The starting design is a nanobody for which modelling finds no reliable placement on its target, the DNA replication and repair protein RecF of Pseudoalteromonas atlantica. All structures and outcomes here are predicted, and none has been measured.

Target sequence: MKLDSVQIRNLRNLQHVTFKPSHGVNFILGINGSGKSSILEAIHYLGFGRSFRTSKHKNVIQNEQESFTVFCECLEDSTTQRLGLSRSINDTVSVSINGIKGNKVSDLVSLLPVQIFTPQSSDILLGAPKLRRKYIDWCLFHVEHSFLTCSNAYSRLLKHNNALCRKQQVGYANPQRVYWTDLLAQYGSELTEFRNAMMTRLIPLITSNLAQFLPEFCVEISYYRGWEKGLELNEALTKSADRDYKNGYISVGPHKADVRFKISGKPAQEVLSRGQLRMLVAALQLATTQCLMSYTQKTCIFLLDDVGAELDAAKREVFIDRLLESNTQLFVTAIEEHQLEFIDKYQNKKMFHVEHGQVREES

Starting nanobody: EVQLVESGGGLVQPGRSLTLSCAASGFTFSDYDYGWYRQAPGKQRELVAAIYGGSTLYADSVKGRFTISRDNAKNSIYLQMNSLRPEDTALYYCAAELYWDFSGYELTDYWGQGTQVTVSS

Here is the predicted structure of the unmutated complex.
Amino acid sequence: MKLDSVQIRNLRNLQHVTFKPSHGVNFILGINGSGKSSILEAIHYLGFGRSFRTSKHKNVIQNEQESFTVFCECLEDSTTQRLGLSRSINDTVSVSINGIKGNKVSDLVSLLPVQIFTPQSSDILLGAPKLRRKYIDWCLFHVEHSFLTCSNAYSRLLKHNNALCRKQQVGYANPQRVYWTDLLAQYGSELTEFRNAMMTRLIPLITSNLAQFLPEFCVEISYYRGWEKGLELNEALTKSADRDYKNGYISVGPHKADVRFKISGKPAQEVLSRGQLRMLVAALQLATTQCLMSYTQKTCIFLLDDVGAELDAAKREVFIDRLLESNTQLFVTAIEEHQLEFIDKYQNKKMFHVEHGQVREES
Amino acid sequence: EVQLVESGGGLVQPGRSLTLSCAASGFTFSDYDYGWYRQAPGKQRELVAAIYGGSTLYADSVKGRFTISRDNAKNSIYLQMNSLRPEDTALYYCAAELYWDFSGYELTDYWGQGTQVTVSS
């Protein structure tokens, strides 16, 4: 879906903002503290159910307000949809789809594929394996119909099996332990099959993108599934059982998976500069956008926060061009217009100016 | 209801050691992964160490000097900091993180208030 209109209420310094973005590229200019990143945060909330800037929802709510609201109208297949999210100080989340409340956040997020590129996006490479699992799982969530059900079942079984490990650690053994472990293995194997198939699709796309962004490096990309090669998951769970009971958690499975990036046998994050790591992240996010386009007809909404600081001018232009070729609706923030000197070539564009939490469209 | 409380910060001379603790309450401790983050004045918050499942991860700047550990019986996470340097001066945060899925019900990571570590002569 592409956004036709956006309304933001009581989000940081944005008291009441309404604007109508282009279906192509939207440039958002403003000084630091004007509210430009808060506009991206609002759209991000629609696509993820949380902020990219803070884990504390109270920090997103405007001072002295009880809640914030983000509302949009969007077009997909000639049908207009009306989507809204509100979050209160007491952490009550309300989702509205076409005027109907009581929806799950996952119902909203499934309608709006959103990706974001920020100064912190290098955390995909520098952070814990969970961030790299989230990268794969974002693409699976939007591409594979059965993924969400499988992922949720695995997560619940993992929590239950961890609880059984803790009880056995203190001397309580559940007589149905093998049943629950076998269910964990069943869903864990299915989750791993989804991820293996997705990595097979993504690796060629990432490799092709790296030829443009980091031509001087050969980046080796591999997937670690979360347990020893040559074993079925139920065999690995049996092998680790004594350790898991001692430690109080399941230590093998797809929740331990990782994506590994190596250059000449060394982790890429030990070889690449910060600027080069940003190029690798750009290649990764372009690949998921390309995958979404290839396997679905879904439109990706792509947010580029502070593009002038994160990418050099030539790489910015190539990245934006490749995203637009993938049927992407873009929102790009910058401090100064000269950071966007290449924009005159785009026909389907809008420019917005943000001052003191107010948004003005330039024709 | 959910709380992460850091302690053990303070002023310390270069080359000395300090142990940070994080006490967790209001949730099932072993369902989460944990990390220590730090933020120096005027700098972005950065990951220092993480413990997930039984695996550990360290920032390159602290490898070999810092050790993260967890004690499920005490619902606590620790950061042993050895051979402290002035550049380790920062506010240190404990964080609890769930696995991401798109069910939409796991909306928050939890953060403590932080404990200050100052390394100076």

Residues are numbered sequentially along each chain, not by an antibody scheme. Each mutant is made from and compared with the template, meaning the best design so far.

## Mutant 1

What does E106T+L107V+T108E do in the binder's third recognition loop, CDR3?

It is predicted to be neutral, faring as poorly as the template. The edits move a negative charge along the loop and shorten a hydrophobic side chain. Neither design docks convincingly, so there are no dependable contacts to compare, and the edits are dropped.

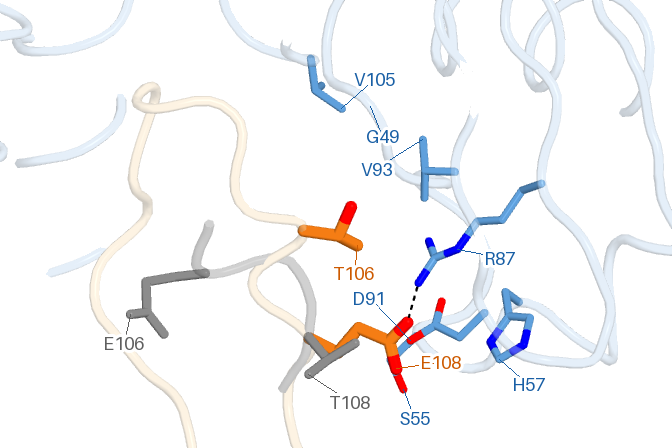
E106T and T108E, with the old binder laid onto the new pose, old side chains in gray, new ones in orange, and target residues including His57, Arg87 and Val93 in blue. These views use one predicted model apiece and draw its polar contacts as dashes; the text goes by what most predictions agree on, which may be fewer bonds.

## Mutant 2

How does Y99I+D101W+L107T, also in CDR3, compare?

Again the predicted effect is neutral. Isoleucine replaces an aromatic ring, tryptophan replaces an acid, and threonine makes position 107 more polar, yet the binder still has no settled position. The template is unchanged.

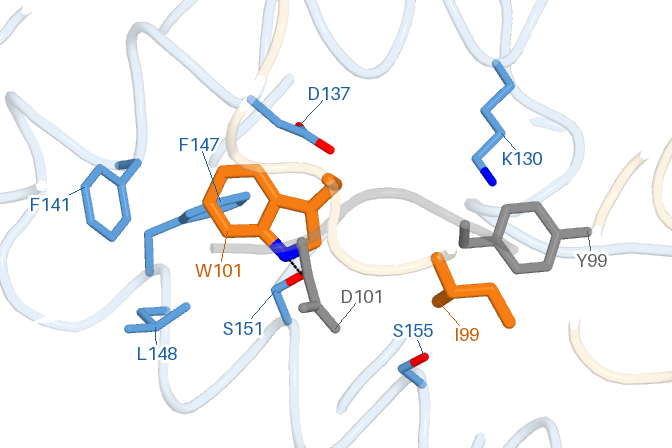
D101W and Y99I beside target residues including Asp137, Phe141 and Phe147.

## Mutant 3

What follows from S30N alone, in CDR1?

It is predicted to make no difference. Exchanging a hydroxyl for an amide leaves the placement uncertain, and the starting design remains the template.

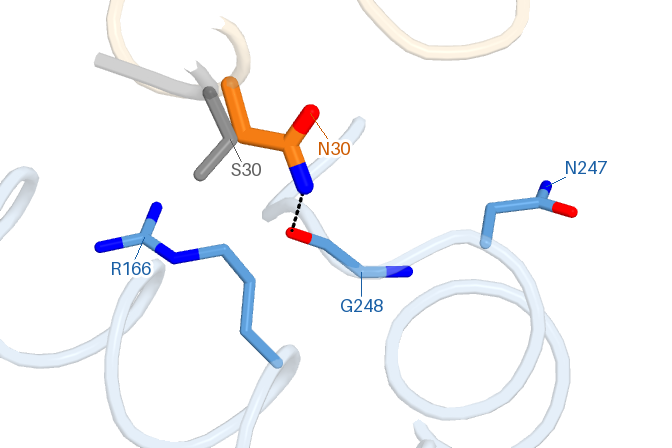
S30N with target Arg166, Asn247 and Gly248.

## Mutant 4

What happens when G35S+A50W+Y99I+D101W alters all three loops?

This combination is predicted to be strongly advantageous and becomes the template. The binder now has a defined position. Its Trp50, in CDR2, rests against Asn152, Ala153 and Arg156 on a target helix, while its Ser35, in CDR1, grazes that arginine. In CDR3, Ile99 meets target Asn152, and Trp101 lies against target Asp137 and Phe147.

Y99I and D101W did not settle mutant 2, where they came with L107T. Their value may therefore depend on the broad ring at 50, the serine at 35 or the retained leucine, but no single edit can be credited.

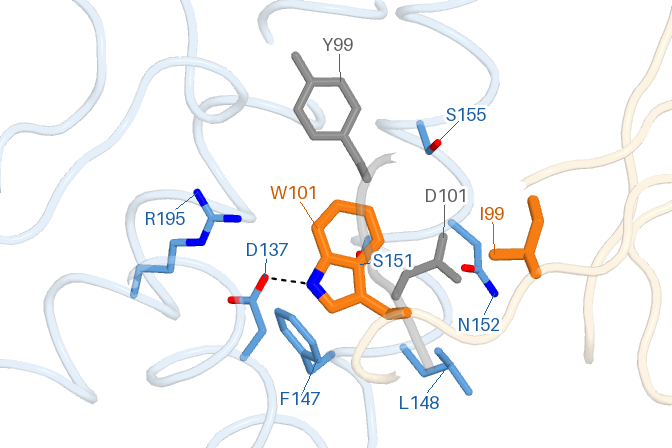
D101W and Y99I with target residues including Asp137, Phe147 and Asn152.

## Mutant 5

How does CDR3 respond to S103T+Y105E+T108D?

The set is predicted to be severely damaging and is discarded. In the template, binder Ser103 lies against target Arg50, binder Tyr105 hydrogen-bonds to target Arg87, and binder Thr108 has no lasting partner. The mutant loses its reliable placement altogether. Removing the tyrosine or adding acids could be responsible, but the edits are not separated here.

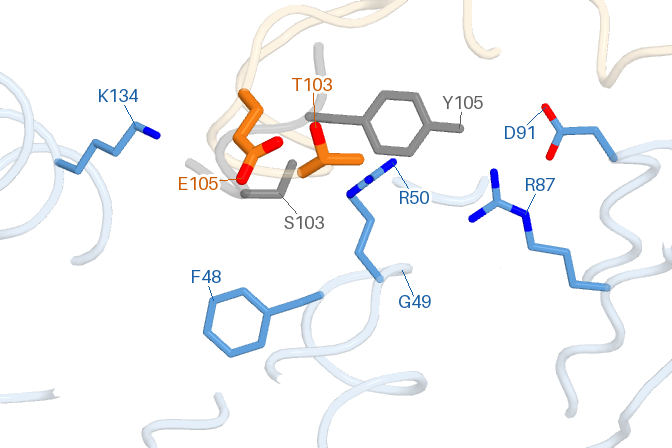
S103T and Y105E near target Arg50, Arg87 and Lys134.

## Mutant 6

What is the effect of L107S in CDR3?

It is predicted to be advantageous and joins the template. The leucine only brushed target Ser155, and the serine only brushes target Lys159. Elsewhere, binder Trp100 gains contact with target Arg50 and binder Trp101 with target Ser106, while binder Gln44 leaves target Tyr172. The local contacts explain little, though a small polar residue may let the loop settle differently.

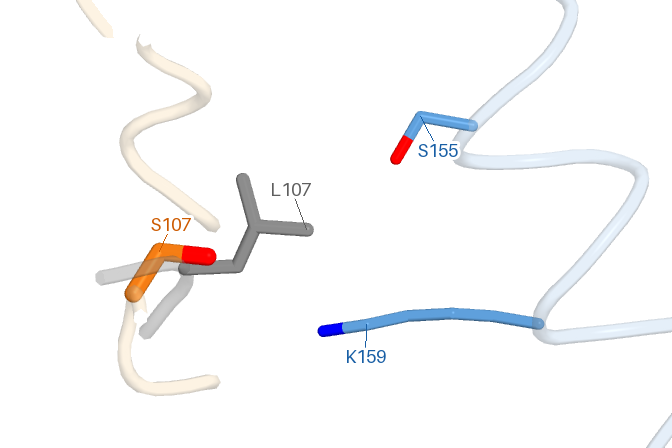
L107S with target Ser155 and Lys159.

## Mutant 7

What about the neighbouring edit, E106V?

The prediction is that it is damaging, so the template stays. Binder Glu106 had no steady partner, whereas valine sits against target Ser155, Arg156 and Lys159 and forms a backbone hydrogen bond to that lysine.

However, the binder shifts. Its Thr28 and Ser30 reach target Gly102, but its Asp33 loses a salt bridge to target Arg156, and its Asp31 loses a hydrogen bond to the backbone of target Val105. Such losses plausibly outweigh the local gain in this background.

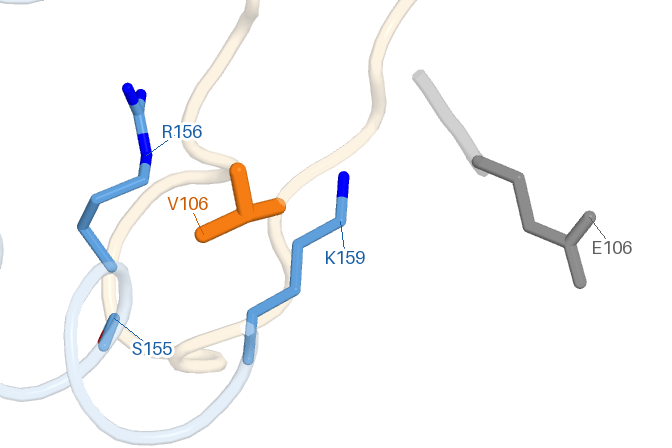
E106V with target Ser155, Arg156 and Lys159, the old binder laid onto the new pose.

## Mutant 8

How does the combination S30N+W100D+E106V fare?

It is predicted to be highly advantageous, and all three edits are carried forward. Binder Asp100 forms a salt bridge with target Arg50, where tryptophan had leaned on that arginine and target Val105. Binder Asn30 hydrogen-bonds to the backbone of target Gly102, replacing serine's contact with target Lys104. Binder Val106 makes the same contacts as in mutant 7.

The pose shifts again, costing salt bridges to target Arg156 and Lys159 but adding framework contacts with target Tyr172 and Gln176. Since E106V alone was damaging, the gain appears to require one or both companions. The new charge pair is a plausible source, although it is not isolated here.

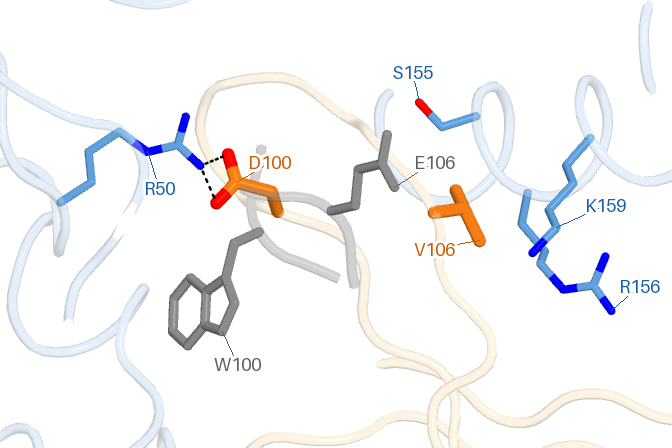
E106V and W100D with target Arg50, Ser155, Arg156 and Lys159, the old binder laid onto the new pose.

## Mutant 9

Does lengthening a CDR1 acid through D31E matter?

The edit is predicted to be tolerated, with no real gain, and is not adopted. Glutamate rests on target Asn103 and Lys104, which aspartate merely skimmed. Meanwhile, hydrogen bonds disappear between binder Asn30 and target Gly102 and between binder Gly104 and target Ser155. These changes may cancel.

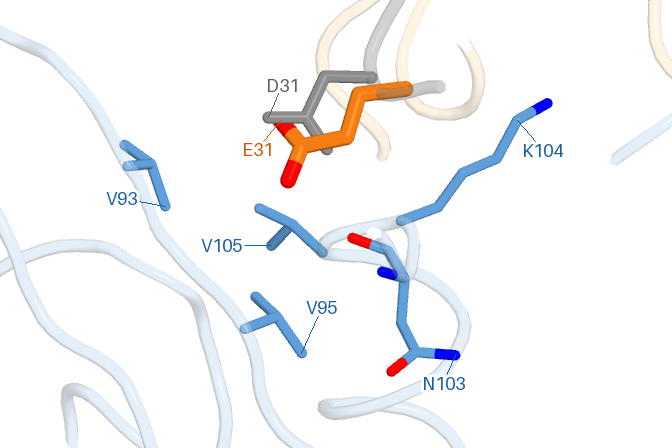
D31E near target Val93, Asn103 and Lys104.

## Mutant 10

What does the smaller ring of W50F do in CDR2?

It too is predicted to be tolerated, leaving the template in place. Phenylalanine keeps the contact with target Arg156 and trades target Ala153 for Leu157. Binder Tyr52 also leaves that alanine and hydrogen-bonds to the arginine. Either aromatic side chain seems able to cover this part of the helix.

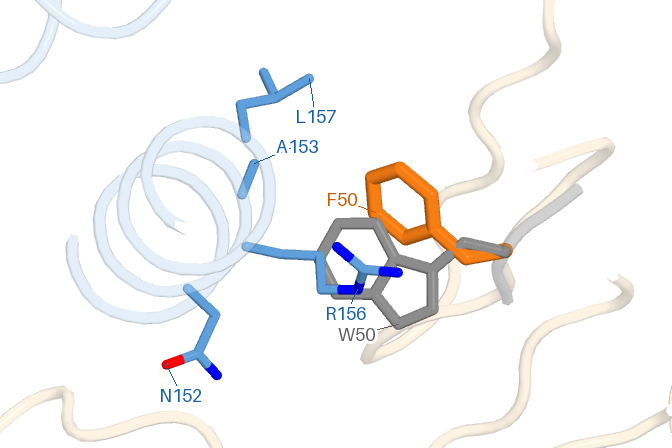
W50F with target Asn152, Ala153, Arg156 and Leu157.

## Mutant 11

What comes of W101Q in CDR3?

This edit is predicted to be damaging and is dropped. By now, binder Trp101 nestles against target Phe48, Val109 and Phe141 and hydrogen-bonds to the backbone of that Phe48. Glutamine instead touches target Ser106, and binder Phe102 loses contact with target Arg50 and Lys134. An amide can donate a hydrogen bond, but probably cannot replace a large ring on this hydrophobic patch.

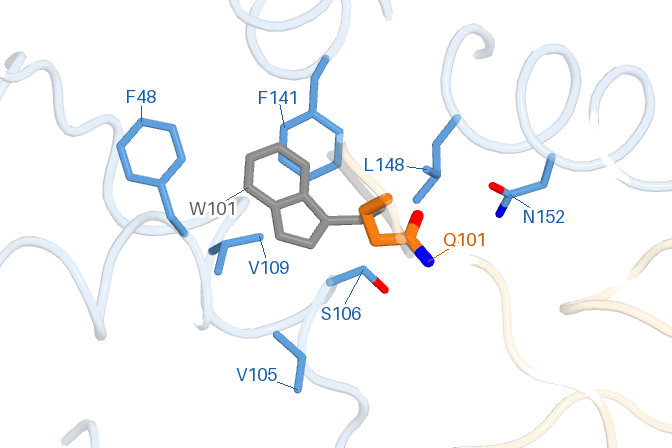
W101Q among target Phe48, Ser106, Val109 and Phe141.

## Mutant 12

What results from bringing earlier edits together as D31E+W50F+S103T?

Together they are predicted to be advantageous, giving a new template. Binder Thr103 sits against target Lys134, whereas serine only grazed it and target Arg50. Binder Phe50 keeps target Arg156 but gives up Ala153, and binder Glu31, like the aspartate before it, touches the target only lightly. Binder Tyr52 gains target Asn152, while binder Phe102 loses target Arg50.

D31E and W50F each changed little alone, suggesting a contribution from threonine's extra methyl group or from the combination. The result also makes S103T a less likely sole cause of the damage in mutant 5.

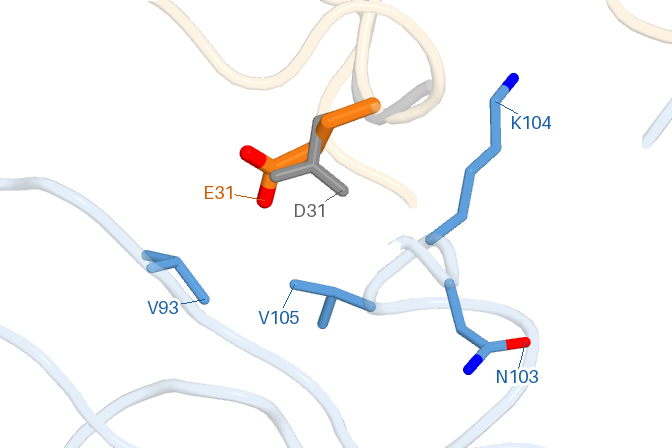
D31E with target Val93, Asn103, Lys104 and Val105.

## Mutant 13

What happens when G53Y+G104Q adds side chains in CDR2 and CDR3?

The pair is predicted to be tolerated but no better, so both glycines stay. Binder Gly53 just reached target Lys104, while tyrosine lies against target Lys104, Leu148 and Asn152 and hydrogen-bonds to target Ser106. Binder Gly104 bonded to target Ser155 through its backbone, while glutamine hydrogen-bonds to target Ser151, Asn152 and Ser155.

The richer contacts do not explain the flat result. The cost of stripping water from polar groups may offset them.

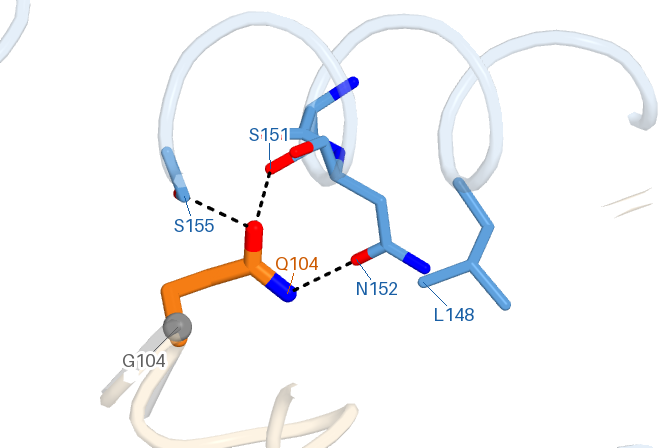
G104Q with target Leu148, Ser151, Asn152 and Ser155.

## Mutant 14

What does D100W do by restoring an original CDR3 residue?

It is predicted to be severely damaging and is rejected. Tryptophan rests on target Val105 and Ser106, but the salt bridge to target Arg50 is gone. Binder Asp33 also loses its bridge to target Lys104, although binder Glu31 gains one to target Arg87. This single edit shows that Asp100 matters in this template, probably because its charge pairing holds the loop in position.

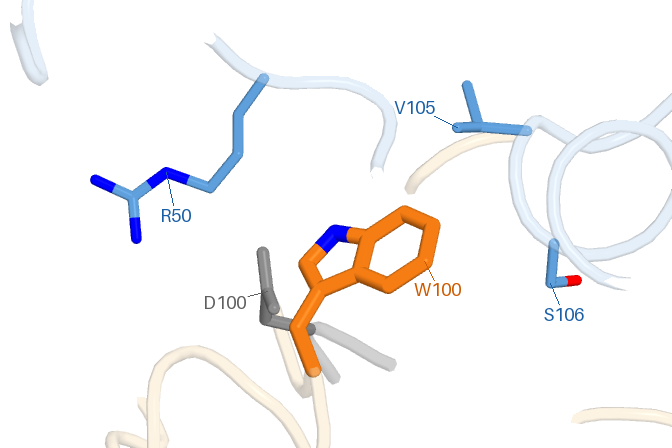
D100W with target Arg50, Val105 and Ser106.

## What the predictions favor

The best design overall is mutant 12, predicted to be far better than the start and to have a confidently modelled interface. It carries S30N+D31E+G35S+A50F+Y99I+W100D+D101W+S103T+E106V+L107S.

Final sequence: EVQLVESGGGLVQPGRSLTLSCAASGFTFNEYDYSWYRQAPGKQRELVAFIYGGSTLYADSVKGRFTISRDNAKNSIYLQMNSLRPEDTALYYCAAELIDWFTGYVSTDYWGQGTQVTVSS

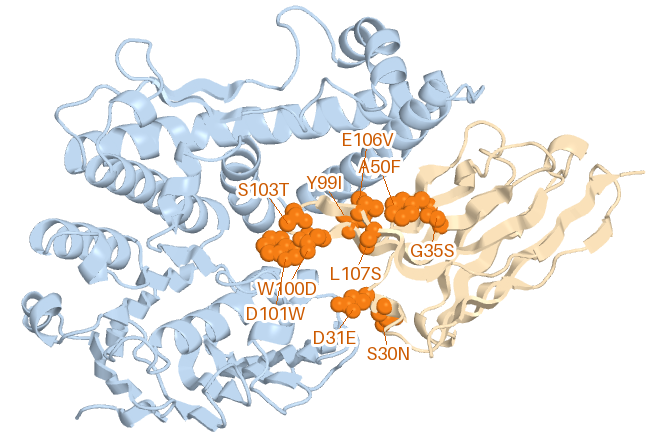
The final complex, with the target in pale blue, the binder in pale orange and side chains that differ from the start as orange spheres.

The predictions most clearly favor an acid at binder position 100, facing target Arg50, and a large aromatic at 101, covering target Phe48, Val109 and Phe141. Binder Phe102 and Thr103 extend this patch to target Lys134.

Along the target helix bearing Arg156, the favored binder offers an aromatic at 50, compact hydrophobic residues at 99 and 106, and Tyr37 and Glu97 as polar partners for the arginine. Its Asn30 and Asp33 hold the target loop at Gly102 and Lys104, and its framework reaches target Gln176 and Trp180. Most of these roles rest on the modelled structure rather than on isolated edits.

The predictions disfavor tryptophan at binder position 100, glutamine at 101 and the set S103T+Y105E+T108D, and they prefer serine to leucine at 107. They support Val106 only in the company of Asn30 and Asp100, and give no reward for the added bulk at 53 and 104.